# Minibinder interface with a possible Actinomycetes endoribonuclease

The surface covered by the binder comprised a strand and long loop near the target's N-terminus, an arginine-bearing helix, and a later loop containing aspartates and a tryptophan. The target was a possible endoribonuclease from Actinomycetes, and its partner was an 84-residue minibinder. All structures and binding outcomes were computational estimates, and none was measured.

Target sequence: MIKRWNPSGVAAPAGRYSHLASVPADHGVVFLSGQIGAREDGSLAGPDAEAQTRQAFTNIAVLLDSLGAGPRSVVKLFTLVAGTEHLDGFRSALREVFDDWYPDGDWPAQSLAVVAALATPELAVEVEAVAAVPR

Starting binder sequence: GKRVEVRALPANPGSLVDIYRFRDEDGETYYVVEQNGRFSVRDDDFMPLAVNLTLEEAAEIVAELGDWDDVEELLREAVEEARR

Predicted complex (target, then binder):
């Protein structure tokens, strides 16, 4: 049982995340490479962050499925957004994904940074996940 | 009017933050968070809109933001239920 919780002593989260997430002793840690909004054939799902974020999370779901795991196995997310103009589109997609993935508000730990650019100018978002998978 | 409902989200052991989601039939969403007897209001991204509030202040803000009736009654009932 992967645990996510918010202890006292710090401000309540300012976003859809938990302050803490733990990996149980009977689980192994799996690092997923950062996912961009690329479809299986390499094409981008769209020019905007909303489409690219949906695709990035679709890709993460596929990788989790290959482990016999799902969204509940994610303990940490790290997100890079290429420019503040993409924040609204990212957040819109995140709300839709997280309403589906974490309907009880049991969100993984998360960091977000706005960066000047990703690997190419067309990339708006990149999402890295860490999962806990039963041994 | 639109019907709004409140849901107290499940609390994990060790969490000292209580979360109450208000959502209407069109999906418009605001959260009320209780921590240490104080309340805050958050938007659908869970970003703070107002902090360090009483229950009544938080309900008033949510009612105005959502243009919803009965928010204070709904919040008070949800808080009482969660404390049972």

In the starting model, the binder loop spanning residues 9–17 followed the target's N-terminal segment, while the loop spanning residues 44–48 lay against target Pro13 to Arg16 and the helix. Each design was made from, and compared with, the parent sequence, meaning the best one found up to that point. Mutations always refer to the binder.

## The loop facing the target's arginines

The mutation p.Asp45Pro was predicted to be severely damaging. Binder Asp45 had rested against target Arg91 and Arg95, forming a salt bridge with the latter. Proline removed the charge and constrained the backbone, either of which could have mattered, but the complex could not be modelled reliably.

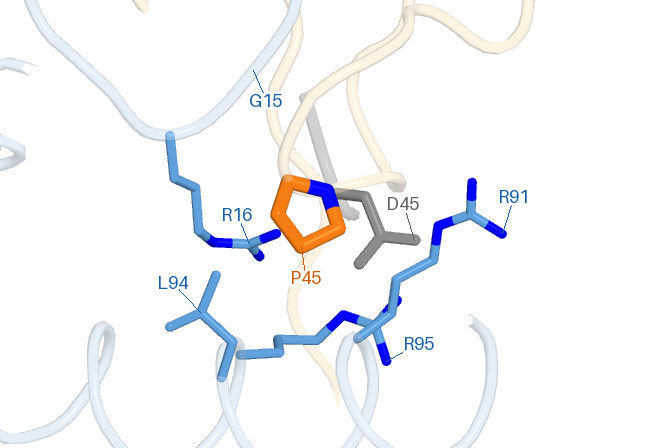
Binder p.Asp45Pro near target Arg16, Arg91 and Arg95, with the old side chain gray, the new one orange and target residues blue. In every panel, a dashed line is a polar contact in that particular model; the text counts only contacts that most of the models share.

A design combining p.Arg42Trp and p.Phe46Gly was also predicted to be highly damaging. Binder Arg42 had hydrogen-bonded to the backbone of target Pro13, and binder Phe46 had covered target Pro13, Gly15, Arg16 and Trp107. No dependable binding arrangement emerged, so the cost of losing the polar bond could not be separated from that of losing the ring.

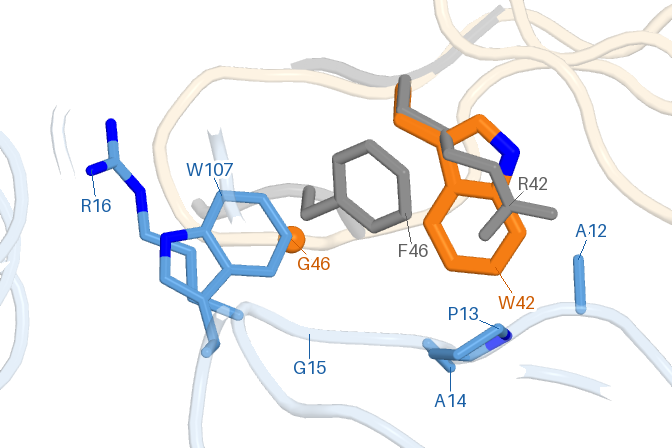
Binder p.Arg42Trp and p.Phe46Gly, superimposed on the parent's pose, near target Pro13, Gly15, Arg16 and Trp107.

Together, p.Gly14Leu and p.Phe46Leu were predicted to be advantageous, and this design became the parent sequence. Binder Leu14 settled against target Trp5, which glycine had only grazed. Binder Leu46 still met target Gly15, Arg16 and Trp107, but gave up the contact with Pro13 and a backbone hydrogen bond to Gly15. Nearby, binder Met47 reached target Ala14. The predicted gain came despite lost hydrogen bonds from binder Asn12 to target Asp106 and from binder Pro13 to target Lys3.

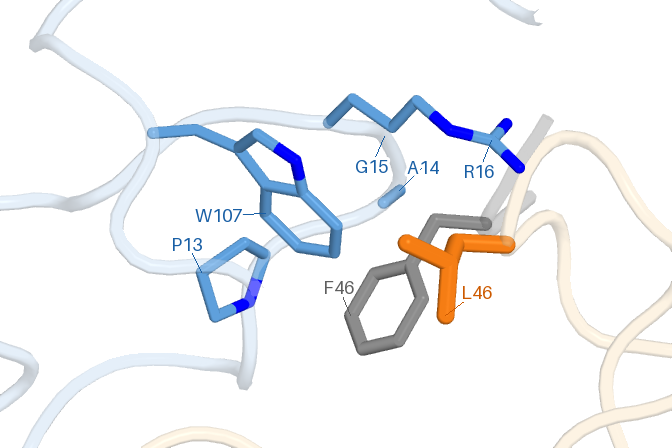
Binder p.Phe46Leu beside target Pro13, Gly15, Arg16 and Trp107.

## Along the target's N-terminal loop

The pair p.Val17Ser and p.Arg23Asn was predicted to be strongly damaging. Binder Val17 had fitted against target Asn6 and Ala12, which serine scarcely reached. Binder Asn23 escaped arginine's proximity to the like-charged target Arg16 but forfeited the salt bridge to target Asp99. Either loss could have been responsible.

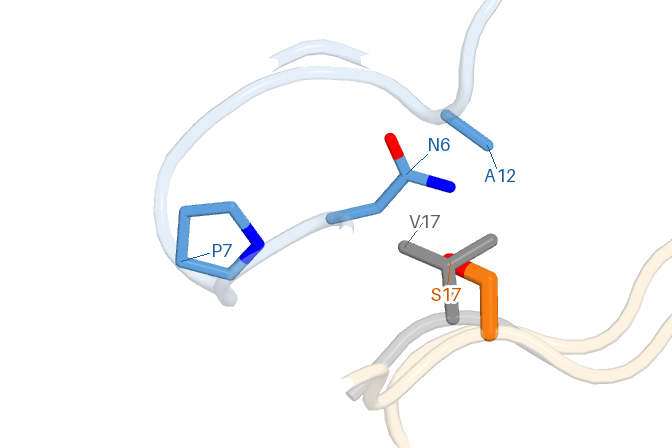
Binder p.Val17Ser beside target Asn6, Pro7 and Ala12.

The reversion p.Leu46Phe was predicted to be very damaging. The ring recovered its contact with target Pro13 and the backbone bond to target Gly15 returned, while binder Pro48 replaced Met47 against target Ala14. This design isolated position 46 and supported leucine as a source of the earlier gain. Leucine may have let the loop sit more comfortably, although the contacts alone did not explain the preference.

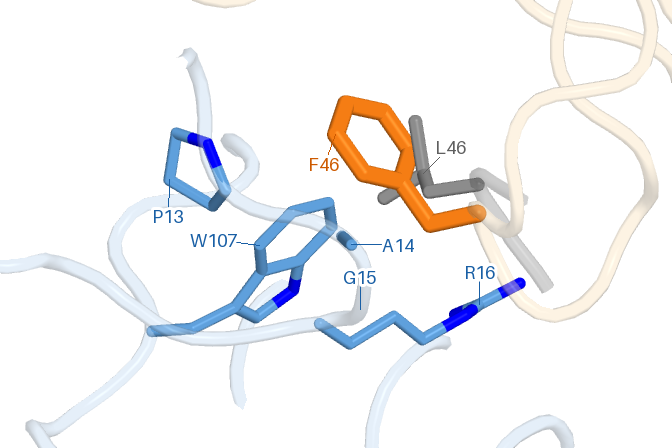
Binder p.Leu46Phe among target Pro13, Ala14, Gly15, Arg16 and Trp107.

With p.Pro10Tyr and p.Ser15His, the predicted effect was damaging. Binder Tyr10 gained a backbone hydrogen bond with target Asp104, but His15 lacked serine's bond to the backbone of target Asn6, and binder Leu14 slipped off target Trp5. The bulkier histidine may have fitted poorly there, though neither mutation was tested alone.

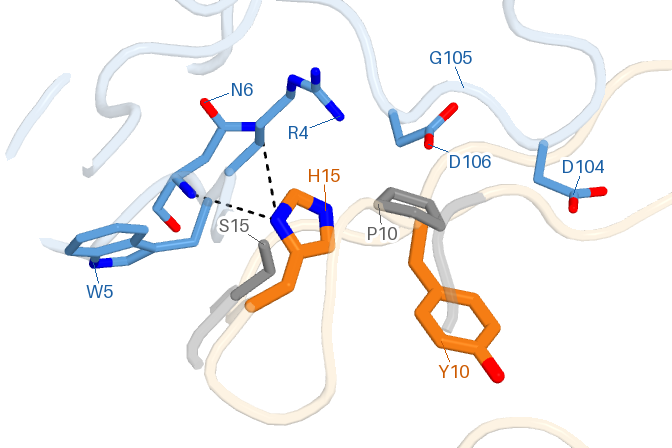
Binder p.Pro10Tyr and p.Ser15His near target Trp5, Asn6 and Asp104.

Shortening a side chain through p.Leu16Ala was predicted to be advantageous, and the mutation was carried forward. Binder Ala16 kept the backbone hydrogen bond with target Asn6 and the contact with Ser8, and also lay against target Pro7. A methyl group probably suited this close approach of the two backbones better than a branched chain.

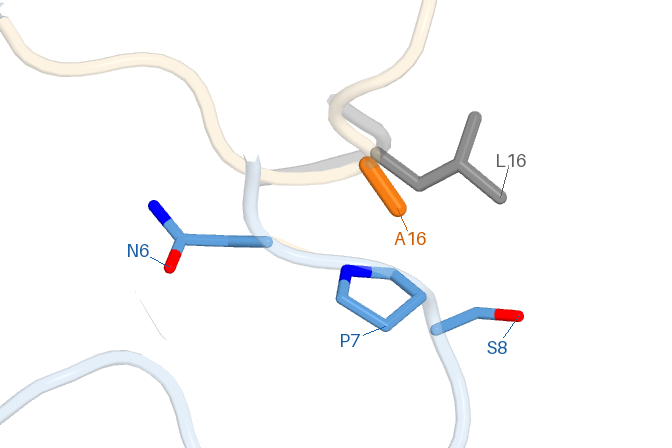
Binder p.Leu16Ala alongside target Asn6, Pro7 and Ser8.

The mutation p.Val17Met was predicted to be tolerated, leaving the parent sequence unchanged. Methionine retained target Asn6 and Ala12 and extended to target Pro13. Elsewhere, binder Arg7 lost its bond to the backbone of target Pro103, and binder Leu9 left target Trp107, perhaps offsetting the added reach.

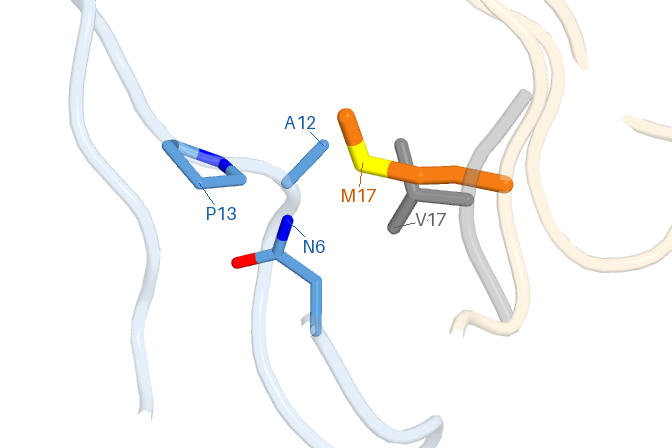
Binder p.Val17Met near target Asn6, Ala12 and Pro13.

Likewise, p.Gln35Thr was predicted to be tolerated and was not retained. Binder Gln35 had hydrogen-bonded to the backbone of target Val10 and Ala12, whereas the shorter threonine only brushed Ala12. Those bonds apparently contributed little overall, possibly because water could satisfy the same groups.

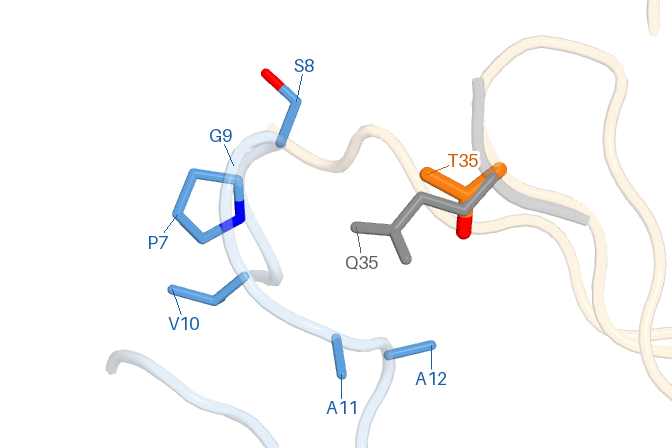
Binder p.Gln35Thr facing the target loop from Pro7 to Ala12.

## The arginine patch and the surface around target Trp5

Lengthening an acid with p.Asp44Glu was predicted to be neutral, so aspartate stayed. Glutamate preserved the backbone hydrogen bond to target Arg16 and the salt bridge with target Arg95. Binder Asp45 took over the salt bridge to Arg16, so both arginines still had an acidic partner.

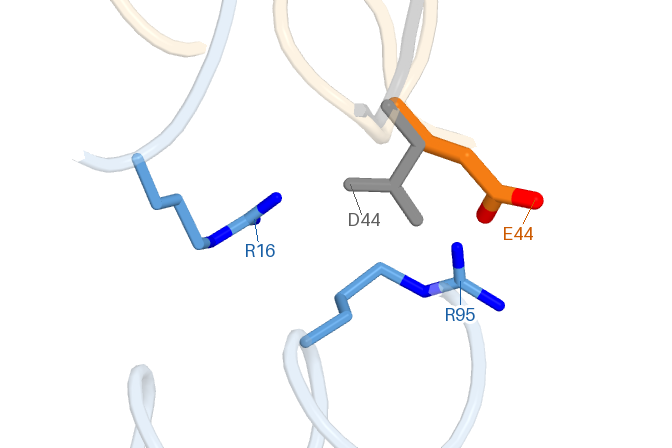
Binder p.Asp44Glu with target Arg16 and Arg95.

Combining p.Leu9Val with p.Ser15Asp was predicted to be severely damaging. Valine lost leucine's packing against target Asp104 and Trp107, although binder Asp15 kept the bond to target Asn6 and touched Trp5. Salt bridges from binder Arg7 to target Asp104 and from binder Arg23 to target Asp99 also disappeared. The shorter side chain, the new charge or both may have shifted the binder.

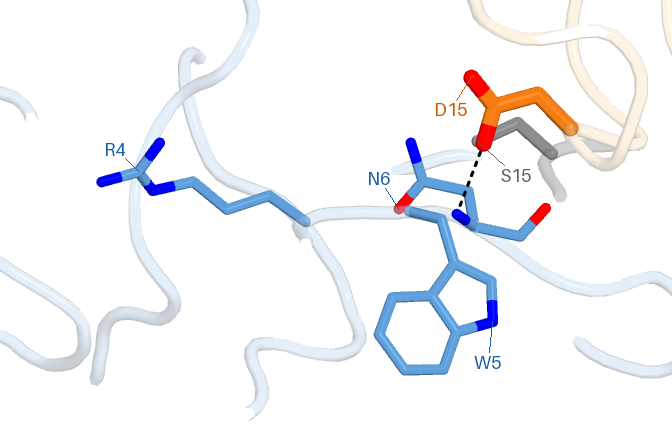
Binder p.Ser15Asp next to target Arg4, Trp5 and Asn6.

The design carrying p.Leu14Gly and p.Ile19Arg was predicted to be advantageous and became the parent sequence. Binder Gly14 gave up packing against target Trp5, while the bonds from binder Asn12 to target Asp106 and binder Pro13 to target Lys3 returned. Binder Arg19 exchanged isoleucine's contact with target Trp107 for a hydrogen bond to the backbone of target Gly105. Polar contacts seemed to outweigh the lost hydrophobic ones, but neither mutation could be credited separately.

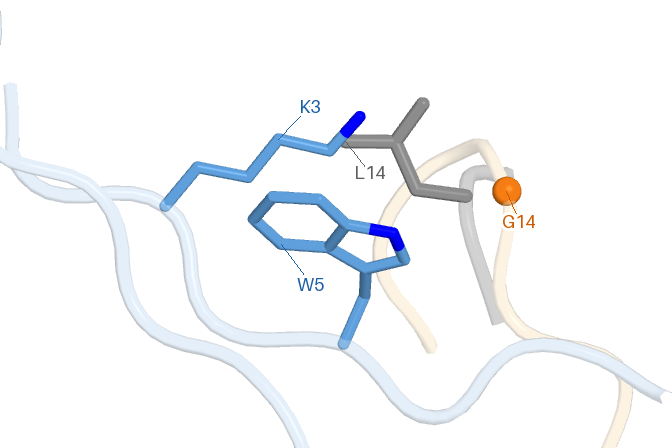
Binder p.Leu14Gly near target Lys3 and Trp5.

On this new parent sequence, p.Asp44Glu was again predicted to be tolerated and was not adopted. The salt bridge to target Arg16 passed to binder Asp45 as before, although Asp45 now lost its packing against target Arg95. Either acid length appeared adequate.

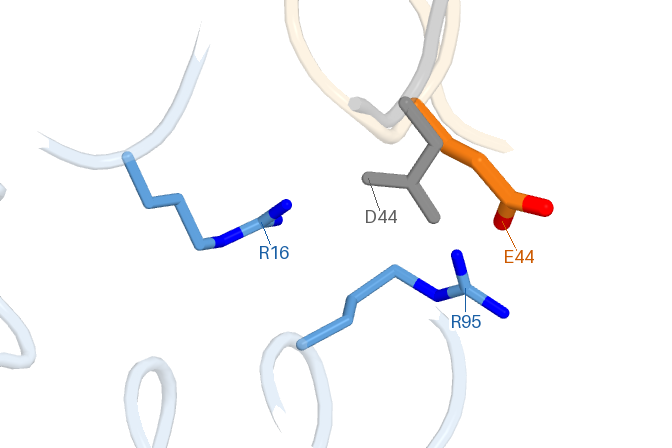
Binder p.Asp44Glu beside target Arg16 and Arg95.

Introducing p.Asp44Trp with p.Leu46Ile was predicted to be highly damaging. Binder Trp44 lost the salt bridges to target Arg16 and Arg95 and occupied the Gly15, Arg16 and Trp107 surface formerly covered by binder Leu46. Binder Ile46 instead made a backbone bond with target Ala14, and binder Tyr31 lost its bond to Arg16. Aromatic packing may have been a poor substitute for charge pairing, though isoleucine could also have disturbed the loop.

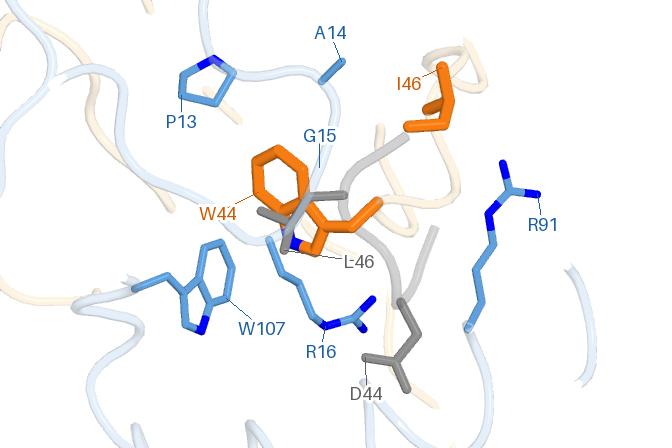
Binder p.Asp44Trp and p.Leu46Ile, with the old binder superimposed on the new pose, near target Ala14, Gly15, Arg16 and Trp107.

On its own, p.Gly14Ser was predicted to be strongly damaging. Serine hydrogen-bonded to target Lys3 and rested on Trp5, but binder Asn12 and Pro13 lost their bonds to target Asp106 and Lys3, as in the design that introduced Leu14. Glycine probably permitted a loop shape that positioned these neighbours, despite making little contact itself.

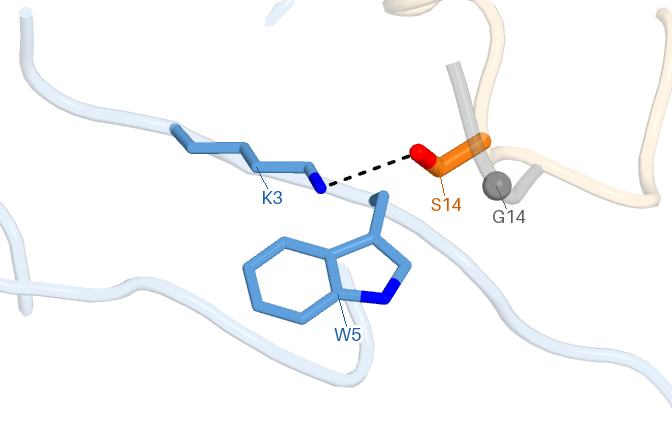
Binder p.Gly14Ser beside target Lys3 and Trp5.

## The target helix and neighbouring loops

For p.Asp45Leu, the predicted effect was severely damaging. Leucine lay against target Arg91 and Arg95, as aspartate had, but could not form the salt bridge with Arg95. Because the packing survived, this design pointed to negative charge as the important property at binder position 45.

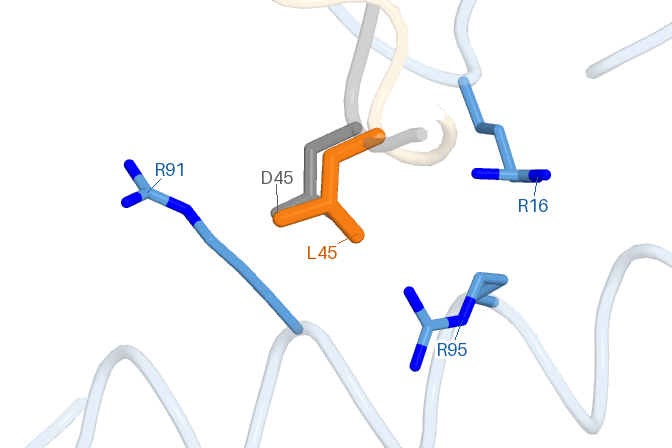
Binder p.Asp45Leu facing target Arg16, Arg91 and Arg95.

Paired mutations p.Gly14Ile and p.Asp45Gln were predicted to be very damaging. Binder Gln45 hydrogen-bonded to the backbone of target Arg91 but lacked the salt bridge to Arg95. Binder Ile14 reached target Trp5, while the neighbouring bonds to target Asp106 and Lys3 vanished again. Both losses echoed earlier designs, although their shares here were unresolved.

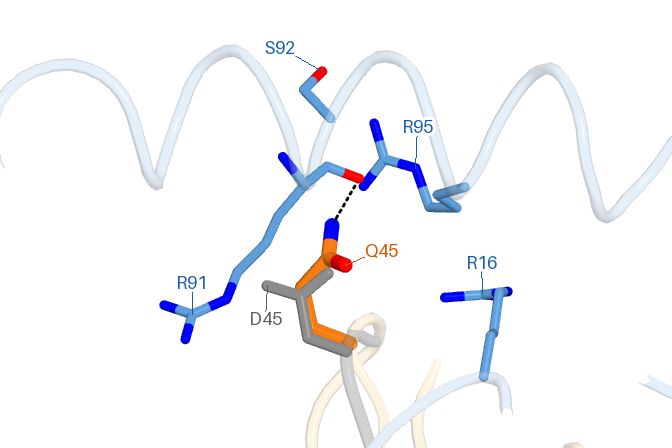
Binder p.Asp45Gln near target Arg16, Arg91, Ser92 and Arg95.

A design with p.Tyr31Glu and p.Leu46Val was predicted to be highly damaging. Binder Tyr31 had hydrogen-bonded to target Arg16, and binder Leu46 had covered target Gly15, Arg16 and Trp107. The shorter replacements might not have reached these partners, but the binder's placement was too uncertain to tell.

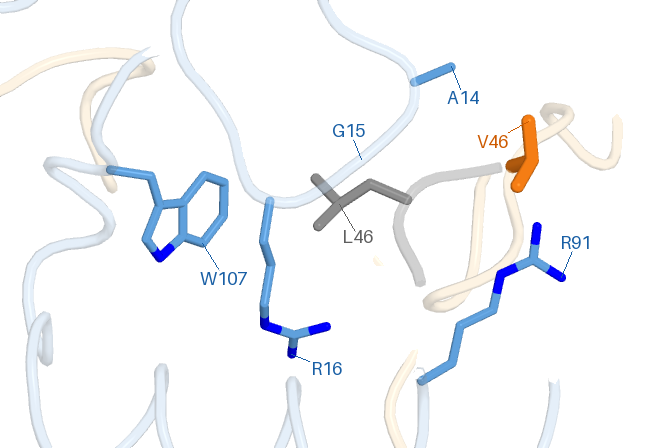
Binder p.Leu46Val, superimposed on the parent's pose, near target Gly15, Arg16 and Trp107.

## The whole interface

The best design carried p.Leu16Ala, p.Ile19Arg and p.Phe46Leu, with its original glycine restored at position 14. Relative to the starting binder, this combination was predicted to be strongly advantageous, and its interface was modelled with confidence.

Final binder sequence: GKRVEVRALPANPGSAVDRYRFRDEDGETYYVVEQNGRFSVRDDDLMPLAVNLTLEEAAEIVAELGDWDDVEELLREAVEEARR

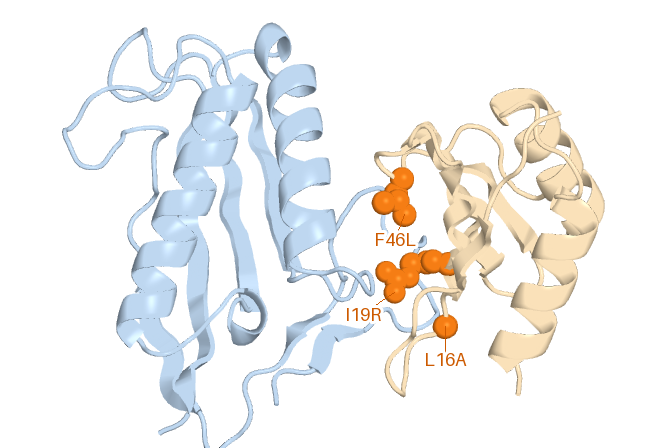
The final complex, with the target pale blue, the binder pale orange and side chains differing from the start as orange spheres.

Opposite target Arg16 and Arg95, the predictions favored an acidic binder loop, with aspartate or glutamate at position 44 and aspartate at 45. Beside these acids, they preferred leucine to phenylalanine at 46, against target Gly15, Arg16 and Trp107. Along the target's N-terminal segment, they favored small residues that accommodated backbone hydrogen bonding, namely binder Gly14 and Ala16.

Evidence from paired mutations was less specific, but supported hydrogen-bonding side chains at binder Ser15, Arg19, Tyr31 and Arg42, a positive charge at 23 facing target Asp99, and hydrophobic residues at 9 and 17. The changes to avoid, according to the predictions, were removing either acidic charge, replacing binder Leu46, and gaining contact with target Trp5 through position 14 at the expense of the loop's hydrogen bonds to the target.